# Side-chain swaps in an antibody Fv against 5'-methylthioadenosine phosphorylase

The target is 5'-methylthioadenosine phosphorylase from Alphaproteobacteria.

Target sequence: MKRLIFALAATLTTGTAAADGFVMGAGRWTCEQVLTIAAQAEGSEFEQLAGWLMGFWSHATFQRETRFIDIVEDVGGRGIFDATMGECQRAPGDTQLYIVSRSMIENTK

Starting Fv, numbered sequentially along each chain: VH: QVKLQQSGAEFVKAGASVKLSCKTSGYTKTPLFLHWVKQSPGQGLEWIGEIITSSGTTNYNQKFKGKATLTVDKSSSTAYMHLNSLTSEDSAVYYCTSLVSPSPSWGQGTTVTVSS VL: DIELTQSPLSLPVSLGDQASISCTSSQSLLFSEEYSYLHWYLQKPGQSPKLLIYTESKRFSGVPDRFSGSGSGTDFTLKISRVEAADLGIYFCSQTLSDEYTFGGGTKLEIK

In silico complex, binder last:
Amino acid sequence: MKRLIFALAATLTTGTAAADGFVMGAGRWTCEQVLTIAAQAEGSEFEQLAGWLMGFWSHATFQRETRFIDIVEDVGGRGIFDATMGECQRAPGDTQLYIVSRSMIENTK
Amino acid sequence: QVKLQQSGAEFVKAGASVKLSCKTSGYTKTPLFLHWVKQSPGQGLEWIGEIITSSGTTNYNQKFKGKATLTVDKSSSTAYMHLNSLTSEDSAVYYCTSLVSPSPSWGQGTTVTVSS
Amino acid sequence: DIELTQSPLSLPVSLGDQASISCTSSQSLLFSEEYSYLHWYLQKPGQSPKLLIYTESKRFSGVPDRFSGSGSGTDFTLKISRVEAADLGIYFCSQTLSDEYTFGGGTKLEIK
Repeated sequence: MKRLIFALAATLTTGTAAADGFVMGAGRWTCEQVLTIAAQAEGSEFEQLAGWLMGFWSHATFQRETRFIDIVEDVGGRGIFDATMGECQRAPGDTQLYIVSRSMIENTK
Repeated sequence: QVKLQQSGAEFVKAGASVKLSCKTSGYTKTPLFLHWVKQSPGQGLEWIGEIITSSGTTNYNQKFKGKATLTVDKSSSTAYMHLNSLTSEDSAVYYCTSLVSPSPSWGQGTTVTVSS
Repeated sequence: DIELTQSPLSLPVSLGDQASISCTSSQSLLFSEEYSYLHWYLQKPGQSPKLLIYTESKRFSGVPDRFSGSGSGTDFTLKISRVEAADLGIYFCSQTLSDEYTFGGGTKLEIK
């Protein structure tokens, strides 16, 4: 039942469980894996990585103020991809992509 | 393991330019980011800049903008650093490196000696 | 620029001693409250620098457990519990939090 997933996600966002979410897809990959995939710059894993990032940041723009939205529009999807690879090269190799991405969003003002 | 092979020592006159190379050798994949670091005699390490090897996109330390130019030739897996208008202050060992990345590696260094 | 100040500049030791090297940052190196982007390198005589410790306290692969890193966001310490001849050289701290990476001035670990 595909529609039940959306209903459960909506009810889970109101509690103290806001400290933990549920991550699917490329967001679960480690920075070591992400950097390896990005270096190849092609293939289905590269496209999944890029799509996950654009989707994650797109959702964030619905949660944030106009200044944040303007920054994301100005930087663009390529800029966000490159900046995320930059953060992954600096993070420990076993760090998951969603952790890096959440931190970047949180620090973008 | 990533192996980074740098070009040989350079002995040049002030005002000249040099182009240093850094090749990813063997069967290893080229790191996504390559960095260049300067080590002057009696001084610490200075980060010059980085290049994304898949796209050629660069980011420079402000101090080295106009001095250093980073490029990459993807077909040969070779990165380059061009240093222009050399002075005695440019005499140093220059490293290419992947720094902290999951497979950190440093080239052996290239010594540049600038004479008046 | 984020400035890193190392102390001491020179640290004479006897083999088997404990050694402690300090690195102080002009601003916090915390990223998202999980990582301090402070790293330690060792450059042995005639060699390129090599990574020892990354993100404050994580030992790089193959680095002996006598090396340990700690810190408080701005003040960082590298400790060597029992110095060996192979540990002699220059230790650099480095930060990668900002878009312009910086290094400390170095600490030379040498025999008394």

All structures and binding effects described here are computed predictions, not measurements.

## 1. Heavy-chain positions 29 and 33

Binding is evaluated for heavy-chain p.Lys29Pro + p.Phe33Tyr, and the pair is predicted to hurt it. In CDR-H1, Lys29 only grazes target Thr36 and Gln40, and proline keeps no lasting contact. Tyr33 retains the phenylalanine's packing against target Met85, Gly86 and Gln89, and adds hydrogen bonds to the backbone of Asp82 and Gly86. Burying the hydroxyl may cost more than those bonds repay, or proline may strain the loop. The starting design remains the current lead.

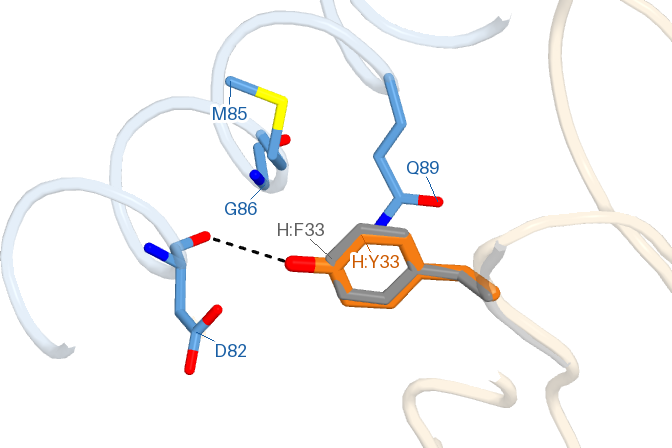
Heavy-chain p.Phe33Tyr, with the old side chain gray, the new one orange, and target Asp82, Met85, Gly86 and Gln89 blue. Each close-up shows one of several predicted models, with close polar atoms joined by dashes; some don't hold up in repeat predictions, and the text doesn't count them.

## 2. Heavy-chain 54 and 102, light-chain 60

For heavy-chain p.Ser54Tyr + p.Pro102Ser with light-chain p.Phe60Ala, the model expects binding to roughly hold. In CDR-H2, Tyr54 settles against target Ala41, which serine only brushes. In CDR-H3, Ser102 gives up proline's packing against target Glu32 and Leu35. Light-chain position 60 has no stable contact in either form. Elsewhere the heavy chain gains contacts and the light chain loses some, so the effects may cancel. The current lead is unchanged.

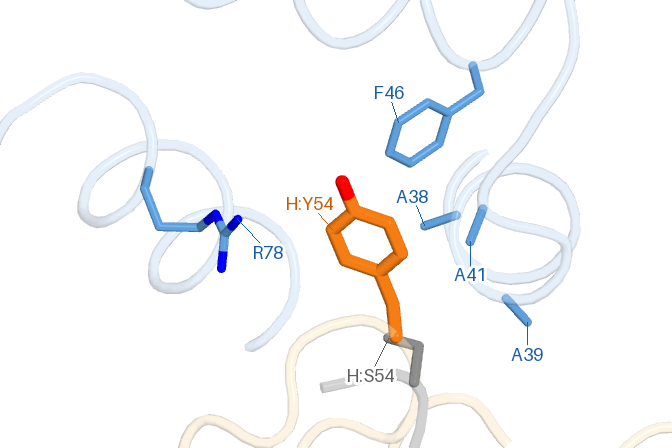
Heavy-chain p.Ser54Tyr beside target Ala38, Ala39 and Ala41.

## 3. Heavy-chain 33 and 54, light-chain 32

Heavy-chain p.Phe33Tyr + p.Ser54Arg with light-chain p.Ser32His is predicted to make a far looser binder than the current lead. Heavy-chain Phe33 normally lies against target Met85, Gly86 and Gln89, while both serines only skim the target. The variant cannot be placed reliably, so no new contacts explain the loss, and the swaps are dropped.

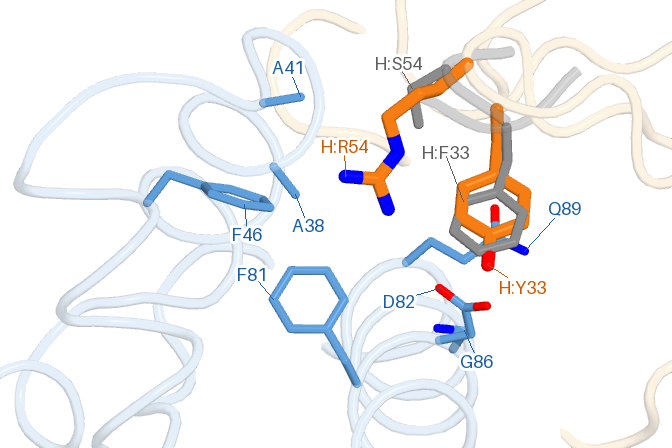
Heavy-chain p.Phe33Tyr + p.Ser54Arg with target Ala41, Asp82, Gly86 and Gln89.

## 4. Heavy-chain 33 and 102, light-chain 54

Carrying heavy-chain p.Phe33Trp + p.Pro102Leu with light-chain p.Tyr54Val, the Fv forms a modelled interaction far weaker than that of the current lead. All three original residues provide packing, including the light-chain framework's Tyr54 against target Pro92. Tryptophan may be too bulky beside target Gly86, and valine too short to reach Pro92, but without a dependable pose these remain guesses. The current lead stays.

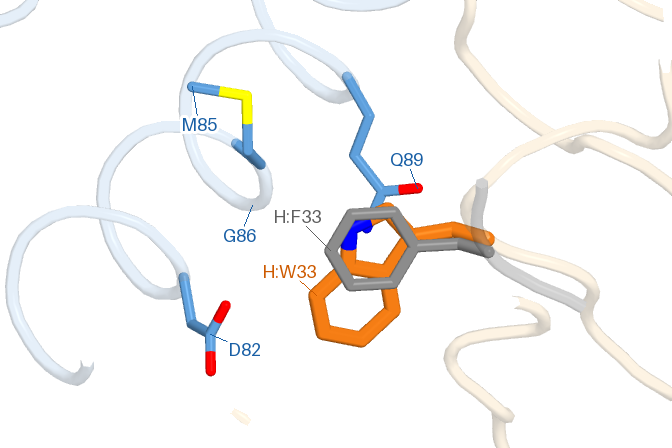
Heavy-chain p.Phe33Trp with target Asp82, Met85, Gly86 and Gln89.

## 5. Light-chain 33 and 101

Evaluation of light-chain p.Glu33Asn + p.Tyr101Trp predicts that the pair helps binding. In CDR-L3, Trp101 trades tyrosine's hydrogen bonds to target Gln89 and Arg90, and its packing against Arg90, for packing against Gln89. Light-chain position 33 makes no lasting contact before or after, but its neighbour Ser32 gains a hydrogen bond to target Asn107. Removing a charge may help CDR-L1 settle, although neither swap is isolated. This variant becomes the current lead.

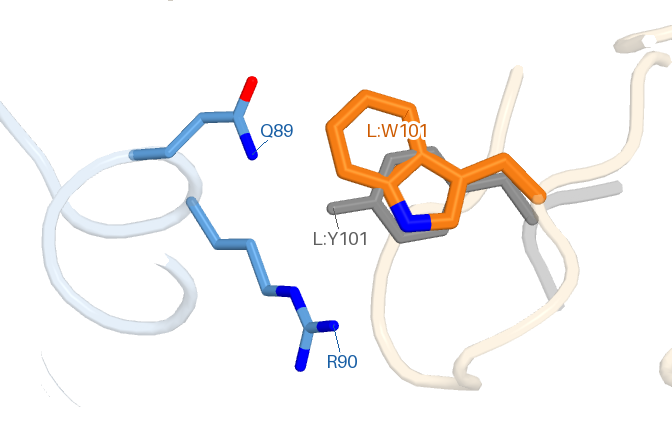
Light-chain p.Tyr101Trp beside target Gln89 and Arg90.

## 6. Heavy-chain 52, light-chain 32 and 35

For heavy-chain p.Ile52Asp with light-chain p.Ser32Glu + p.Tyr35Ser, the model expects binding to fall sharply. In the current lead, heavy-chain Ile52 rests against target Asp82, where another carboxylate could be repelled. Light-chain Ser32 hydrogen-bonds to target Ser103 and Asn107, and light-chain Tyr35 covers target Pro92 while bonding to Thr95. No trustworthy pose shows which disruption matters most, and the variant is set aside.

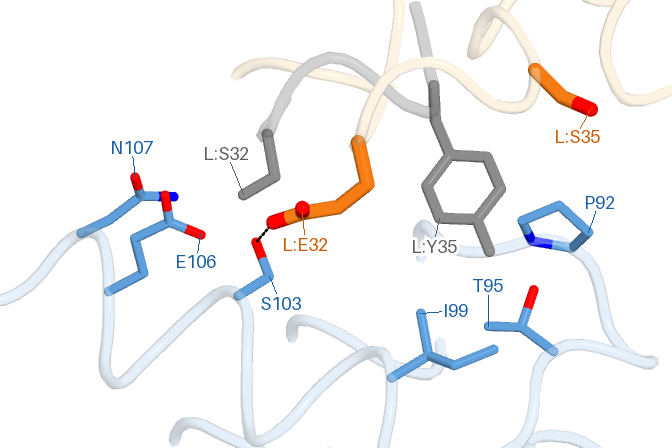
Light-chain p.Ser32Glu + p.Tyr35Ser with target Pro92, Thr95, Ser103 and Asn107.

## 7. Heavy-chain 35, light-chain 37

Heavy-chain p.His35Ser with light-chain p.Tyr37Asp is expected to make the Fv a much looser binder. The short serine loses histidine's hydrogen bond to target Gln89. The aspartate gives up tyrosine's packing against target Arg90 and sits near the like charge of target Glu87. New light-chain packing elsewhere apparently cannot compensate, and the current lead stands.

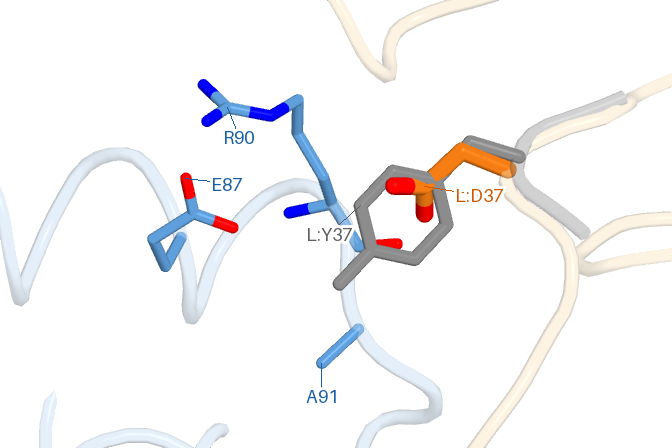
Light-chain p.Tyr37Asp among target Glu87, Arg90 and Ala91.

## 8. Heavy-chain 32, light-chain 31 and 37

With heavy-chain p.Leu32Ile and light-chain p.Phe31Met + p.Tyr37Phe, the predicted interaction is far weaker than the current lead's. Beforehand, heavy-chain Leu32 nestles against target Ala38, Ala39 and Met85, light-chain Phe31 against target Glu87 and Ser103, and light-chain Tyr37 against target Arg90. The swaps look conservative, yet the complex becomes uncertain, suggesting that hydrophobicity alone does not preserve the fit. None is kept.

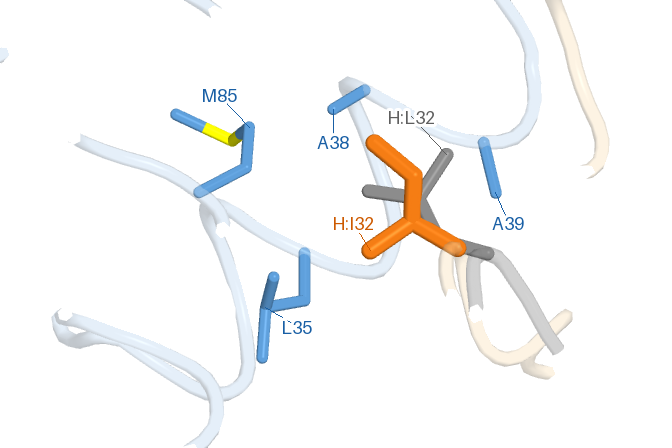
Heavy-chain p.Leu32Ile with target Leu35, Ala38, Ala39 and Met85.

## 9. Heavy-chain 33, light-chain 37 and 96

Binding is computed for heavy-chain p.Phe33Asn with light-chain p.Tyr37Val + p.Thr96Tyr, which hurts it greatly. The swaps remove the rings lying against target Met85, Gly86, Gln89 and Arg90, and add bulk at light-chain position 96, whose backbone hydrogen-bonds to target Arg90. Lost aromatic packing is a plausible cause, though the new geometry is unresolved. The current lead is retained.

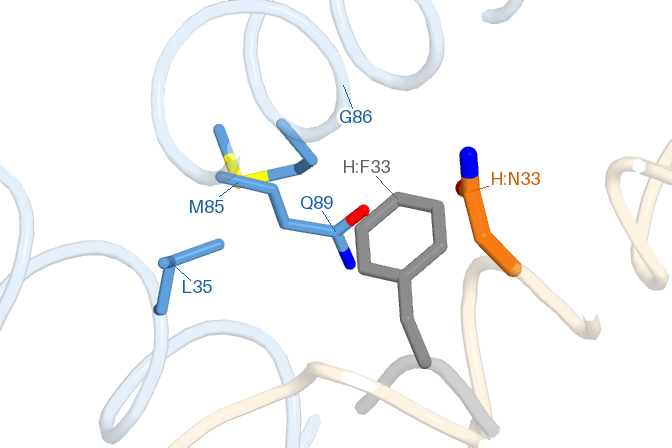
Heavy-chain p.Phe33Asn with target Met85, Gly86 and Gln89.

## 10. Heavy-chain 32, 33 and 101

For heavy-chain p.Leu32Lys + p.Phe33Leu + p.Ser101Thr, the model expects binding to drop steeply. Lysine would bring charge to the nonpolar patch of target Ala38, Ala39 and Met85, and leucine lacks the flat face that phenylalanine lays over target Gly86. Heavy-chain Ser101 only grazes target Ala91 and Gly93 beforehand. No reliable pose separates these effects, and the swaps are discarded.

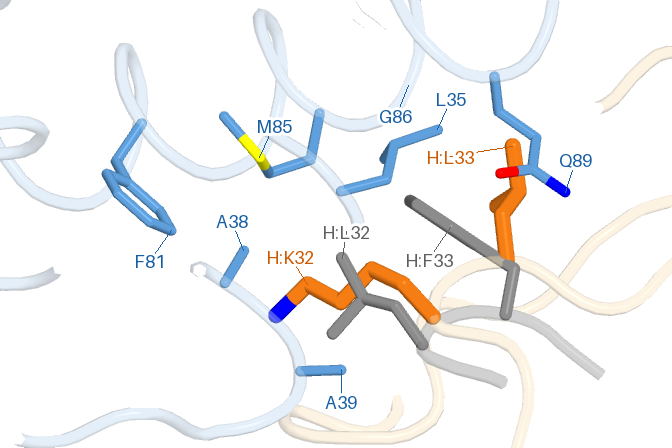
Heavy-chain p.Leu32Lys + p.Phe33Leu with target Ala38, Ala39, Met85 and Gly86.

## 11. Heavy-chain 54, light-chain 34 and 54

Heavy-chain p.Ser54Lys with light-chain p.Glu34Trp + p.Tyr54Glu is predicted to give a looser binder than the current lead. Lysine packs against target Ala39 and hydrogen-bonds to its backbone, and tryptophan finds new packing against target Thr95 and Ile99. Light-chain Glu54, however, loses the tyrosine's contact with target Pro92. Aromatic rings pair well with proline, so that loss may outweigh the additions. The current lead stays.

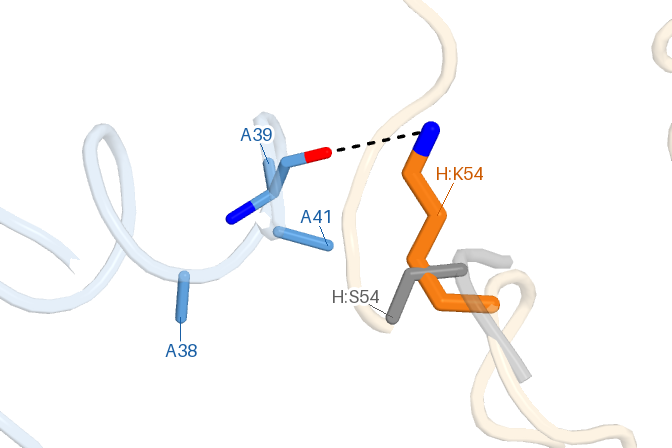
Heavy-chain p.Ser54Lys beside target Ala38, Ala39 and Ala41.

## 12. Light-chain 31, 34 and 101

Carrying light-chain p.Phe31Tyr + p.Glu34Pro + p.Trp101Tyr, the Fv forms a stronger predicted interaction than the current lead does. The ring at position 31 moves from target Glu87 and Ser103 to Asn107, and the restored light-chain Tyr101 again hydrogen-bonds to target Gln89 and Arg90. Light-chain Pro34, like the glutamate, has no lasting contact but may stiffen CDR-L1.

The heavy chain also picks up contacts with target Met1, which deserve caution because chain ends are often mobile, and loses packing against target Gln40. This variant becomes the current lead, so the tryptophan from variant 5 is dispensable in this setting.

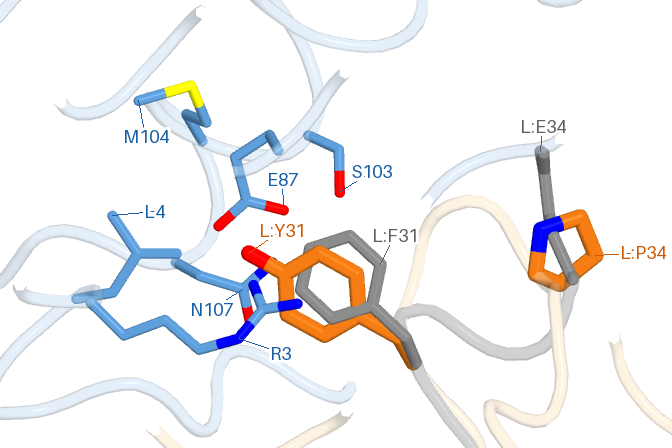
Light-chain p.Phe31Tyr + p.Glu34Pro near target Glu87, Ser103 and Asn107, with the old binder overlaid on the new pose.

## 13. Heavy-chain 32, 54 and 102

Binding is modelled for heavy-chain p.Leu32Tyr + p.Ser54Tyr + p.Pro102Asp, which helps it. Tyr32 keeps leucine's packing against target Ala38, Ala39 and Met85, reaches Phe81 and hydrogen-bonds to Asp82. A ring with a polar tip seems well suited to this nonpolar patch with an acidic rim. Heavy-chain Tyr54 meets target Ala41, as it does without net gain in variant 2.

Heavy-chain Asp102 leaves target Glu32 and Leu35, lies against Pro92 and bonds to the Gly93 backbone. Beside it, heavy-chain Ser101 gains hydrogen bonds to the backbone of target Gln89 and Arg90, suggesting a reseated CDR-H3. The contacts with target Met1 disappear. No swap can take sole credit, and all three pass into the current lead.

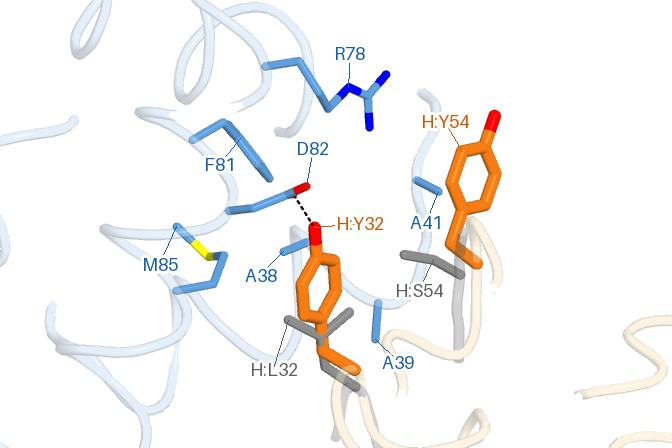
Heavy-chain p.Leu32Tyr + p.Ser54Tyr with target Ala38, Ala39, Ala41, Phe81, Asp82 and Met85.

## 14. Heavy-chain 100 and 101, light-chain 35

For heavy-chain p.Val100Asn + p.Ser101Ala with light-chain p.Tyr35Phe, the model expects binding to stay about level. Heavy-chain position 100 only brushes target Gln89 either way. Heavy-chain Ala101 loses serine's hydrogen bonds to the backbone of target Arg90 and Ala91, but keeps its main-chain bond with Gln89 and its packing against Arg90. Light-chain Phe35 still covers target Pro92 and Thr95, without the bond to Thr95. Both hydroxyls thus seem to add little, perhaps because water is an equally good partner. The current lead is unchanged.

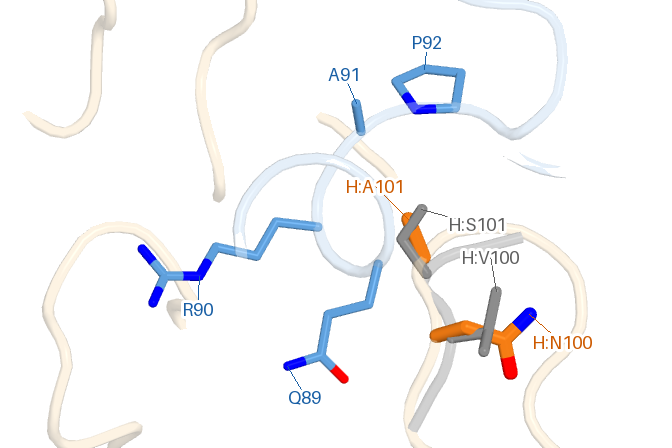
Heavy-chain p.Val100Asn + p.Ser101Ala with target Gln89, Arg90, Ala91 and Pro92.

## 15. Heavy-chain 31 and 32, light-chain 101

Heavy-chain p.Pro31Leu + p.Tyr32Asp with light-chain p.Tyr101Trp is predicted to make a far looser binder, with no dependable pose. Aspartate would strip the ring from the patch around target Met85 and put a like charge near Asp82. That makes it the main suspect, since light-chain Trp101 is tolerated in variant 5 and heavy-chain Pro31 has no stable contact, though the proline may shape its loop. The swaps are not kept.

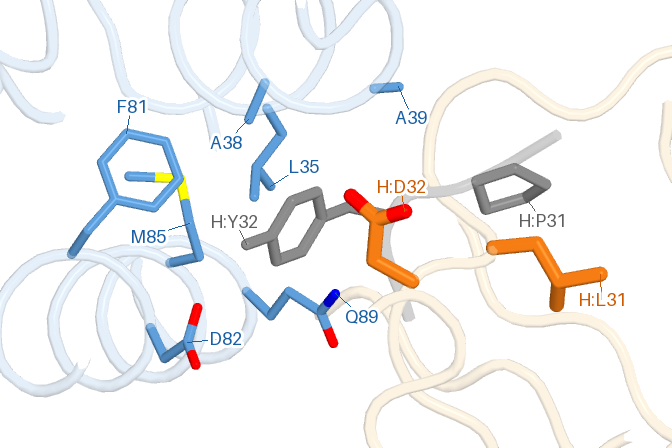
Heavy-chain p.Pro31Leu + p.Tyr32Asp with target Ala38, Ala39, Phe81, Asp82 and Met85.

## The final design and what the target favors

Variant 13 is the best overall and is predicted to bind far better than the start. It carries heavy-chain p.Leu32Tyr + p.Ser54Tyr + p.Pro102Asp and light-chain p.Phe31Tyr + p.Glu33Asn + p.Glu34Pro.

Final sequence: VH: QVKLQQSGAEFVKAGASVKLSCKTSGYTKTPYFLHWVKQSPGQGLEWIGEIITYSGTTNYNQKFKGKATLTVDKSSSTAYMHLNSLTSEDSAVYYCTSLVSDSPSWGQGTTVTVSS VL: DIELTQSPLSLPVSLGDQASISCTSSQSLLYSNPYSYLHWYLQKPGQSPKLLIYTESKRFSGVPDRFSGSGSGTDFTLKISRVEAADLGIYFCSQTLSDEYTFGGGTKLEIK

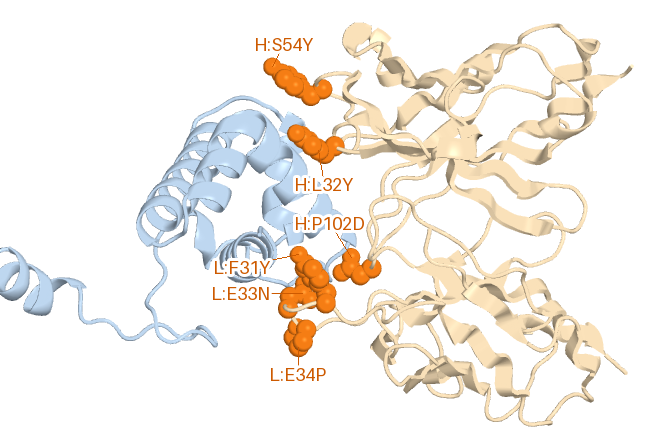
The final complex, with the target pale blue, the binder pale orange and side chains that differ from the start as orange spheres.

The predictions favor polar partners for target Gln89 and Arg90, surrounded by aromatic packing. Heavy-chain His35, Glu50 and the Ser101 backbone hydrogen-bond to target Gln89, as does light-chain Tyr101. Target Arg90 rests against light-chain Tyr37 and forms a salt bridge with light-chain Asp99.

On the heavy chain, the favored residues are tyrosine at 32, spanning the target's nonpolar patch and Asp82, and phenylalanine at 33, where every replacement accompanies weaker predicted binding. Heavy-chain Tyr54 and Asp102 suit target Ala41 and Gly93 respectively. On the light chain, the predictions favor rings at 35 and 54 around target Pro92, and hydrogen-bonding residues at 31 and 32 facing target Asn107.

They disfavor charge at heavy-chain 32, acids near target Asp82 or Glu87, and replacement of light-chain Tyr37 or Tyr54. Because every variant combines swaps, these preferences are inferences, and added contacts alone do not ensure tighter predicted binding.